# A nanobody against a STAS/SEC14 domain-containing protein

The surface covered by the binder was mostly helical, formed by two stretches far apart in the target's sequence and a short acidic loop. Hydrophobic side chains lay there among lysines and glutamates. The target was a STAS/SEC14 domain-containing protein from Ignavibacteriota, and the binder was a 118-residue nanobody. All structures and binding outcomes here came from computation, and none was measured.

Target sequence: MKEKGMKNREKLDQLEKIKLIEALDLDEETSIRFFARRNDSKKEIQELEMKAEDIISELEKSFNSENKNQSENQKQLISEMLKTRESIELKRNQFISSIYDILTVEQIGRLIVFEKKFRDEIRQVLFDKKRH

Starting nanobody: EVQLVESGGGLVQPGGSLRLSCAASDYFLSKRSMGWYRQAPGKGREFVAAISRRRVQIYADSVKGRFTISRDNSKNTVYLQMNSLRAEDTAVYYCAAPGREPLLGFYWGQGTQVTVSS

The predicted pose of the binder on its target:
């Protein structure tokens, strides 16, 4: 079970890498530097996304609690969610700011567009699988 | 219309070599990436190798050190040199050209059969 999920993620990571190298017109040296920093950033963001999932789970549990004093717990969870969202955006912005020594301004612009399109197309593929 | 034509497949003994070619038309290889995928019976297509216009090479772990991808822009052709072939390399090999719209799309060739057998 875990092995099948890892294979699909590895295929998506490989596809993304191939498409990024073309979209950004990377040479070998730039590719090595860029993907090293990108991997570090992705790991940090994934950890924060997992924290956000945990907060969602705790909020769901609070709605089913028989303890009527859940309002303060819910305030704290909401505050932590907002801080987690801010941290994710900060990490995304920090990555972009960190790569001006690796990529040109045009390449960074192309990266921003690429990430939007890649994400949207992944969502569309998953939607089409469910309908077909 | 983009067309990709593979050639060079065949039957070869384990440890042998083959060189695949992919001639492209209506696709400017000098400005684009190209790659190879393969499909064994009953399995999905899997990535083998790719080369960018700036000659950045990517290989699947299973073929690193045995396969070499290269390009000849003057002939609008990409090559896959396959050495030290193994039975598990048996598959139909497809030349693939990444599309830009949709981003996840590829143009595919017809495929060429590679069979590694005693």
């Amino acid at each position: 079970m875990k092995e099948k999920g890892m294979k699909n993620r590895e295929k998506l990571d490989q596809l993304e890498k191939i498409k990024l190298i073309e979209a950004l017109d990377l040479d070998e040296e730039t590719s090595i530097r860029f993907f090293a920093r990108r991997n570090d950033s992705k790991k940090e963001i994934q950890e924060l996304e997992m924290k956000a999932e945990d907060i969602i789970s705790e909020l769901e549990k609070s709605f089913n609690s028989e303890n009527k004093n859940q309002s303060e717990n819910q305030k704290q969870l909401i505050s932590e969610m907002l801080k987690t969202r801010e941290s994710i955006e900060l990490k995304r912005n920090q990555f972009i700011s960190s790569i001006y020594d690796i990529l040109t301004v045009e390449q960074i612009g192309r990266l921003i567009v690429f990430e939007k399109k890649f994400r949207d197309e992944i969502r569309q593929v998953l939607f089409d699988k469910k309908r077909h | 219309e983009v067309q990709l034509v593979e050639s060079g497949g065949g039957l070869v003994q384990p440890g042998g070599s083959l060189r695949l070619s992919c001639a492209a038309s209506d696709y400017f290889l000098s400005k684009r990436s190209m790659g190879w995928y393969r499909q064994a019976p009953g399995k999905g297509r899997e990535f083998v190798a790719a080369i960018s216009r700036r000659r950045v090479q990517i290989y699947a772990d299973s073929v690193k050190g045995r396969f070499t991808i290269s390009r000849d822009n003057s002939k609008n052709t990409v090559y896959l040199q396959m050495n030290s072939l193994r039975a598990e390399d048996t598959a139909v090999y497809y030349c693939a050209a990444p599309g830009r719209e949709p981003l996840l799309g590829f143009y595919w060739g017809q495929g060429t059969q590679v069979t590694v057998s005693s």

Numbering runs sequentially along each chain and follows no antibody scheme. Target residues are labelled as such, and all others belong to the binder. A script made each mutant from the baseline, the best design up to that point.

## CDR2 and its neighbours

S52N with I58V left the binder's predicted hold on the target looser than that of the starting design. In CDR2, Ser52 had grazed target Ile21 and Leu26, while Ile58 had rested against target Ile18 and Ile21. The shorter valine may have covered those isoleucines less well, but the mutant could not be placed reliably, and either swap could have been responsible.

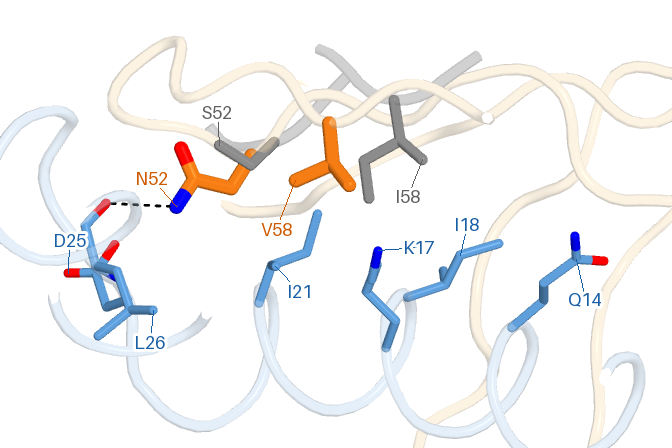
I58V and S52N near target Ile18, Ile21 and Leu26, with old side chains in gray, new ones in orange and target residues in blue. Each close-up shows one of several predicted models, with close polar atoms joined by dashes; only those that persist from model to model count as bonds in the text.

The K31T and I58L mutant showed essentially unchanged binding in the prediction and was not kept. Leu58 retained target Ile18 and Ile21 and also reached target Lys17. In CDR1, Thr31 brushed target Glu22, whereas Lys31 had made no steady contact, but Arg32 lost its salt bridge to that glutamate. The gain and loss may have cancelled.

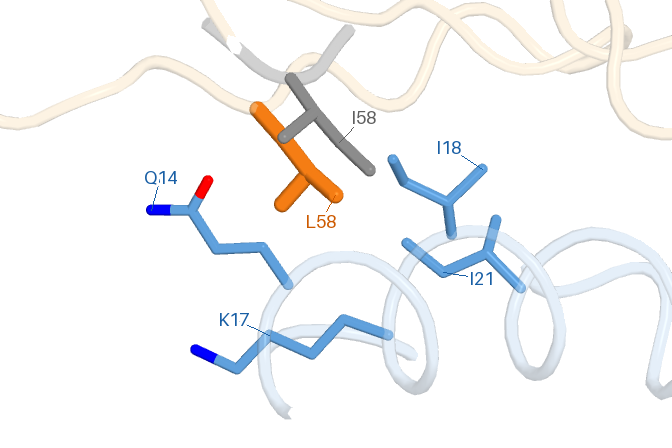
I58L beside target Lys17, Ile18 and Ile21.

## CDR3 and the acidic edge

With Y59R and L103E, predicted binding suffered badly. Tyr59 had no steady partner, but Leu103 in CDR3 had nestled among target Lys19, Phe114, Lys117 and Phe118. Burying a carboxylate beside aromatic rings would be costly, which made L103E the likelier cause, although there was no trustworthy model of the complex to confirm it.

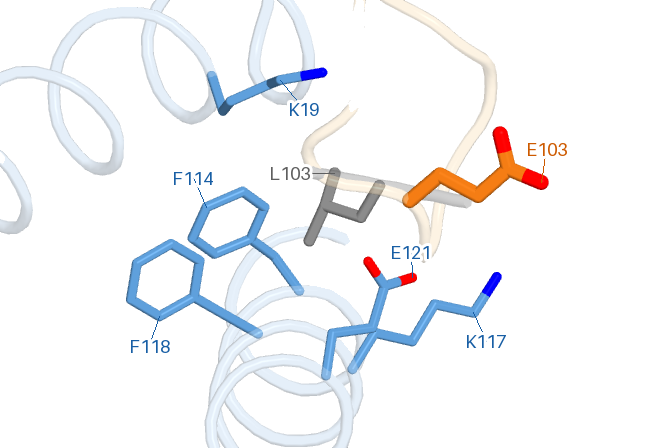
L103E, laid onto the baseline's pose, among target Lys19, Phe114, Lys117 and Phe118.

The computed affinity of the G99F, P102M and L104T mutant seemed lower than the baseline's. Gly99 had made a backbone hydrogen bond to target Lys19, Pro102 had skimmed target Glu121, and Leu104 had lain against target Leu15, Phe118, Glu121 and Ile122. A small polar threonine would plausibly suit that largely greasy patch poorly, but the new contacts could not be established.

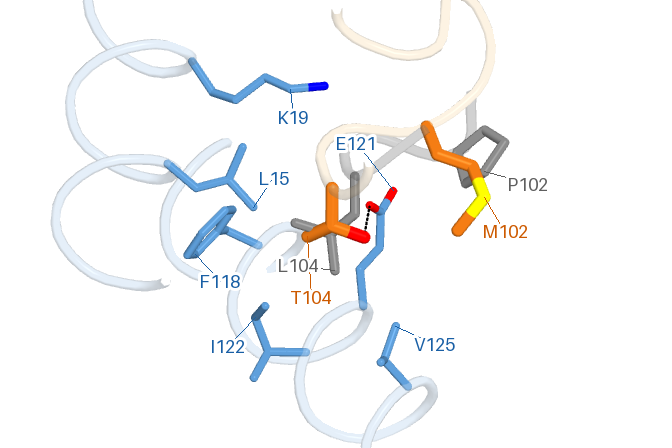
L104T and P102M with target Leu15, Phe118, Glu121 and Ile122.

R53Y, R100L and F106L together loosened the modelled hold. Arg53 had formed a salt bridge with target Asp25, Arg100 had lightly met target Glu22, and Phe106 had covered target Leu15 and Lys19. The mutant's placement was uncertain. Removing positive charge beside the acidic residues, or removing the broad aromatic ring, could each have contributed.

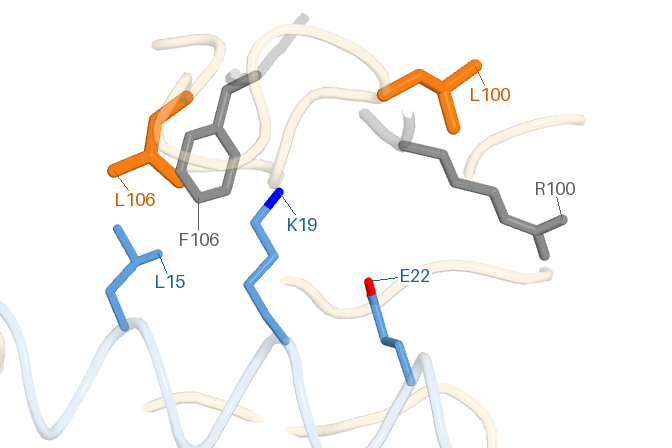
F106L and R100L near target Leu15, Lys19 and Glu22.

The R32P and R53N mutant showed greatly reduced predicted binding. The swaps removed the arginines that had paired with target Glu22 and Asp25, respectively, and no dependable bound arrangement emerged. Lost charge pairing was again a reasonable explanation, though proline might also have distorted CDR1.

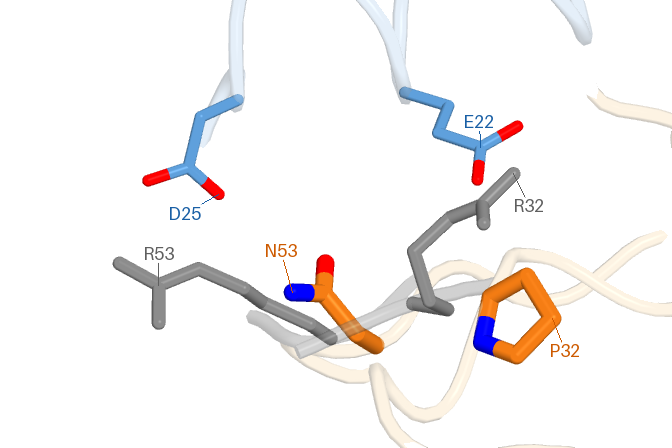
R32P and R53N with target Glu22 and Asp25.

## Around the target's hydrophobic patches

For S52K with L103Q, computed binding suffered. A long, charged lysine replaced the small serine beside target Ile21 and Leu26, and a polar amide replaced the leucine against target Phe114 and Phe118. Crowding and lost hydrophobic contact were both possible, but the mutant's position was too uncertain to distinguish them.

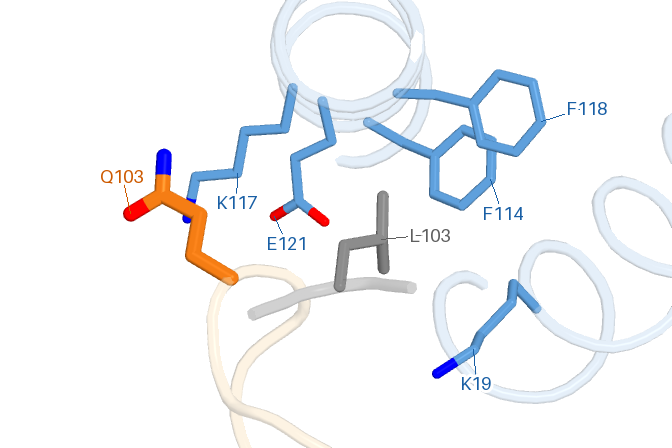
L103Q, laid onto the baseline's pose, near target Phe114, Lys117 and Phe118.

Seemingly, the P102H and L103Q mutant had about the same predicted affinity as the baseline, which remained the starting design. Gln103 kept the backbone hydrogen bond to target Lys19 but lost the leucine's other contacts, and Pro98, Leu104 and Gly105 also gave up interactions. In return, His102 leaned on target Lys117, Leu104 reached target Val125, and Glu101 gained a backbone hydrogen bond to target Lys19. Losing Leu103 was thus tolerable in this setting, perhaps because the rest of the loop compensated.

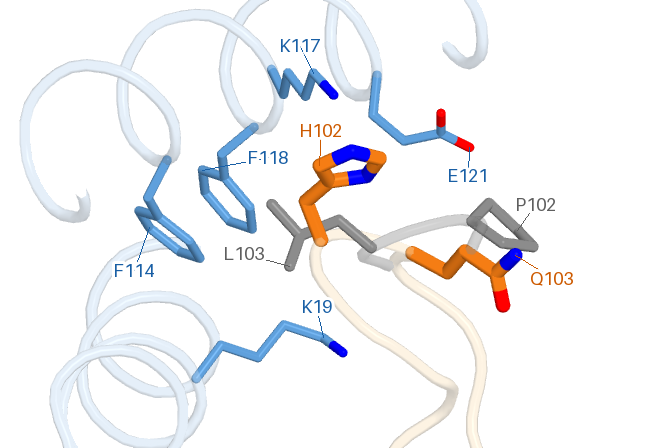
L103Q and P102H among target Lys19, Phe114, Lys117, Phe118 and Glu121.

I58L with P102R tightened the predicted hold, and this mutant became the baseline. Leu58 again added target Lys17 to its contacts, and Arg102 lay against target Glu121, which proline had only skimmed. Ser33 gained a backbone hydrogen bond to target Glu22, while Pro98 and Gly99 lost their grip on target Lys19. Since I58L had brought no net gain alongside K31T, arginine near a glutamate may have helped here, or K31T may have masked a benefit earlier.

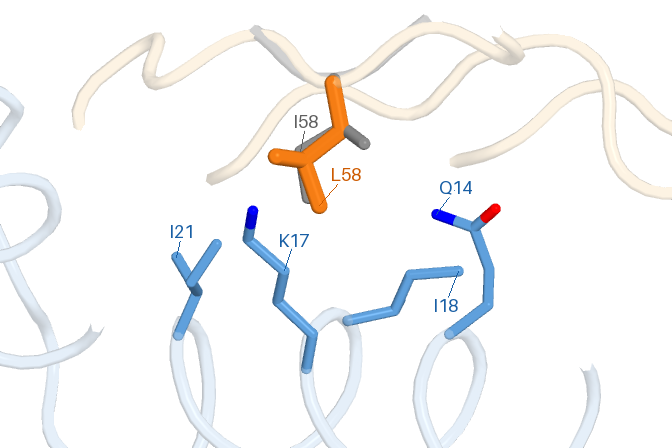
I58L with target Gln14, Lys17, Ile18 and Ile21.

## Around target Lys19 and Glu22

The S33T, P98V and G105S mutant showed little change in computed binding and was set aside. Thr33 added a hydrogen bond to target Glu22, and Val98 settled against target Lys19 and Glu22, where proline's contact had been faint. Ser105 preserved glycine's backbone hydrogen bond to target Lys19. The added contacts did not explain the flat result.

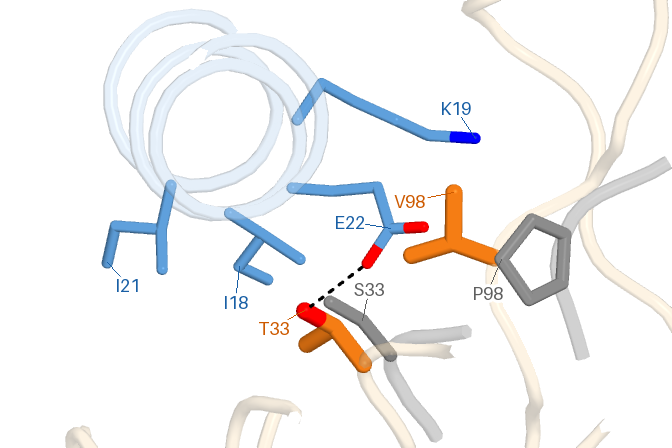
S33T and P98V beside target Lys19 and Glu22.

With P98V and G99N, predicted binding improved, and both swaps were carried forward. Val98 again met target Lys19 and Glu22. Asn99 made a backbone hydrogen bond to target Lys19, which the baseline's glycine lacked, and Arg102 gained one too, although Leu103 no longer lay against that lysine. Arg100 took over from Arg32 as the salt-bridge partner of target Glu22. The pattern suggested a better seating of CDR3 as a whole, with neither swap isolated as the cause.

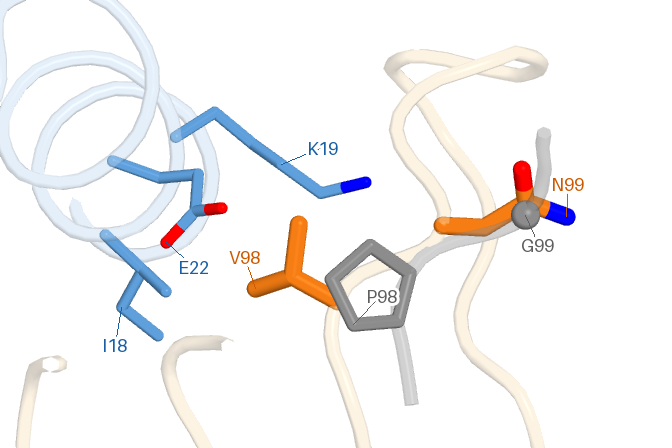
P98V and G99N near target Ile18, Lys19 and Glu22.

The modelled affinity of the S30R, S33T and G105S mutant appeared higher, making it the new baseline. Thr33 kept serine's hydrogen bonds to target Glu22 and added close contact with it, plausibly through its extra methyl group. Ser105 retained the backbone bond to target Lys19, and position 30 had no steady contact before or after. S33T and G105S had earlier been part of a neutral mutant, so the gain may have depended on the altered CDR3 or on a longer-range effect of Arg30.

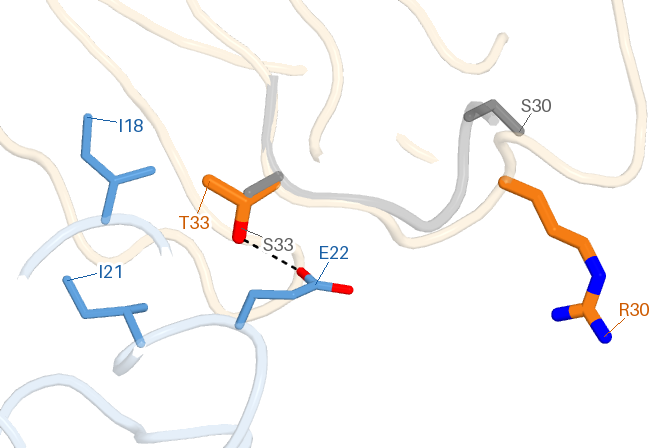
S33T and S30R with target Ile18, Ile21 and Glu22.

## Across the helical face

N99L with L103P left the computed hold looser than the baseline's. Both positions kept their backbone hydrogen bonds to target Lys19. Pro103 still met target Lys117 and Phe118, but lost target Phe114 and Glu121, including the backbone bond to the latter. Proline's short reach and missing amide hydrogen could account for that, and a new salt bridge from Arg102 to target Glu121 apparently did not compensate.

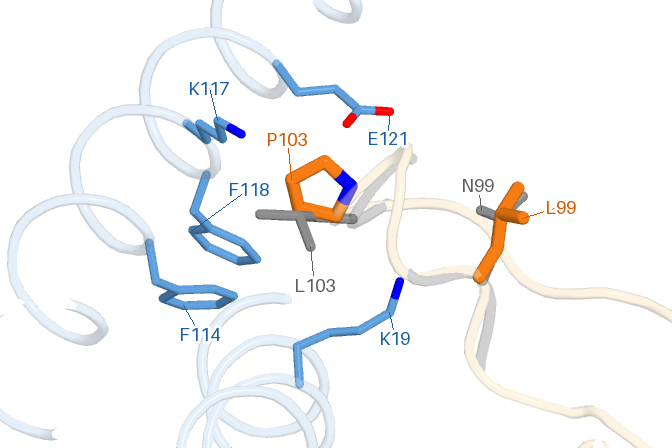
L103P and N99L among target Lys19, Phe114, Phe118 and Glu121.

The L58W, R100Y and F106W mutant showed sharply reduced predicted binding. Trp58 retained only target Ile18, losing target Lys17 and Ile21, which suggested that the bulky ring fitted poorly. Tyr100 lost the arginine's contact and salt bridge with target Glu22, and Asn99 lost its backbone bond to target Lys19. Trp106 covered target Leu15, Ile18 and Lys19 as phenylalanine had, making it the least obvious suspect.

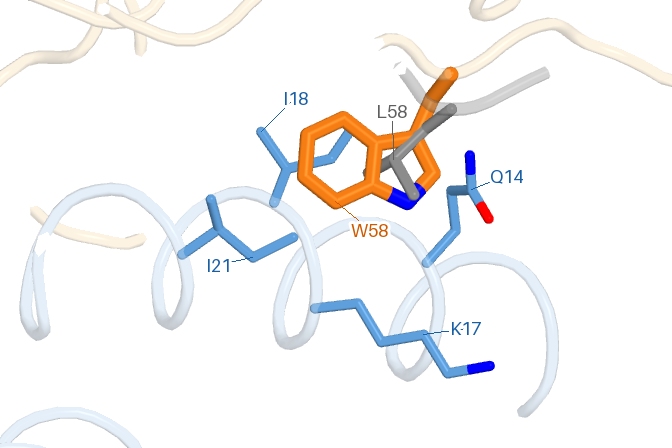
L58W beside target Lys17, Ile18 and Ile21.

In the case of R32L with L103W, modelled binding suffered. Position 32 only grazed target Glu22 with either side chain. Trp103 stayed against target Phe114, Lys117 and Glu121, but lost target Phe118 and the backbone bond to target Lys19. The larger ring may have shifted the loop, though its effect was not tested alone.

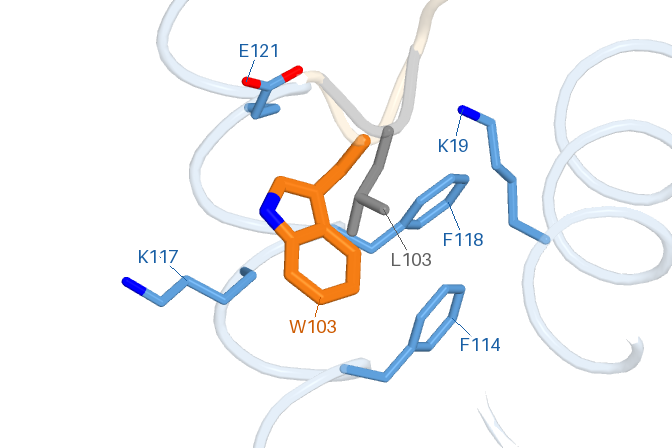
L103W with target Lys19, Phe114, Lys117, Phe118 and Glu121.

## The whole interface

The best design carried S30R, S33T, I58L, P98V, G99N, P102R and G105S. It was predicted to bind far better than the starting nanobody, and its interface was modelled with confidence.

Final nanobody: EVQLVESGGGLVQPGGSLRLSCAASDYFLRKRTMGWYRQAPGKGREFVAAISRRRVQLYADSVKGRFTISRDNSKNTVYLQMNSLRAEDTAVYYCAAVNRERLLSFYWGQGTQVTVSS

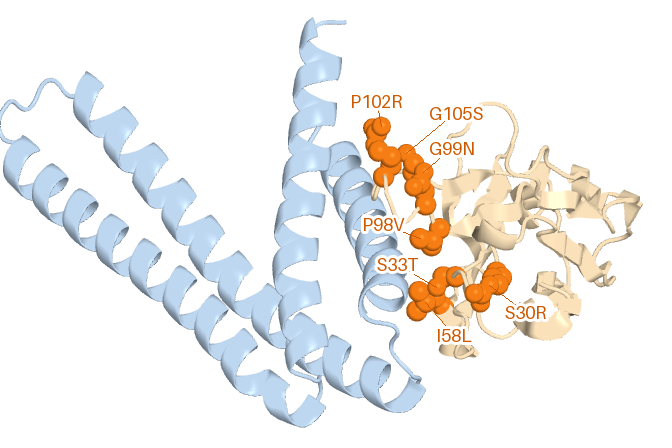
The final complex, with the target in pale blue, the binder in pale orange and side chains that differ from the start as orange spheres.

The predictions favored medium-sized hydrophobic side chains over the helices. Leu58 covered target Lys17, Ile18 and Ile21, while Leu103 and Leu104 shared the region around target Phe118. Phe106 lay over target Leu15, Ile18 and Lys19. Val56 and the framework's Phe47 extended this cover but were never varied.

Around those contacts, the predictions favored arginines facing the acidic edge, with Arg53 and Arg54 at target Asp25 and Arg100 at target Glu22. That glutamate also accommodated a small hydroxyl-bearing residue at binder position 33 and valine at 98, while the CDR3 backbone gathered hydrogen bonds around target Lys19.

Mutants fared worse in the predictions when they removed Arg53, enlarged Ser52, put valine or tryptophan at 58, made 104 polar, or put glutamate, proline or tryptophan at 103. Each of these swaps came with others, so the individual warnings remained inferences. Overall, the predictions favored leucine-sized side chains on the hydrophobic patches, positive charge along the acidic edge, and a CDR3 backbone able to close around target Lys19.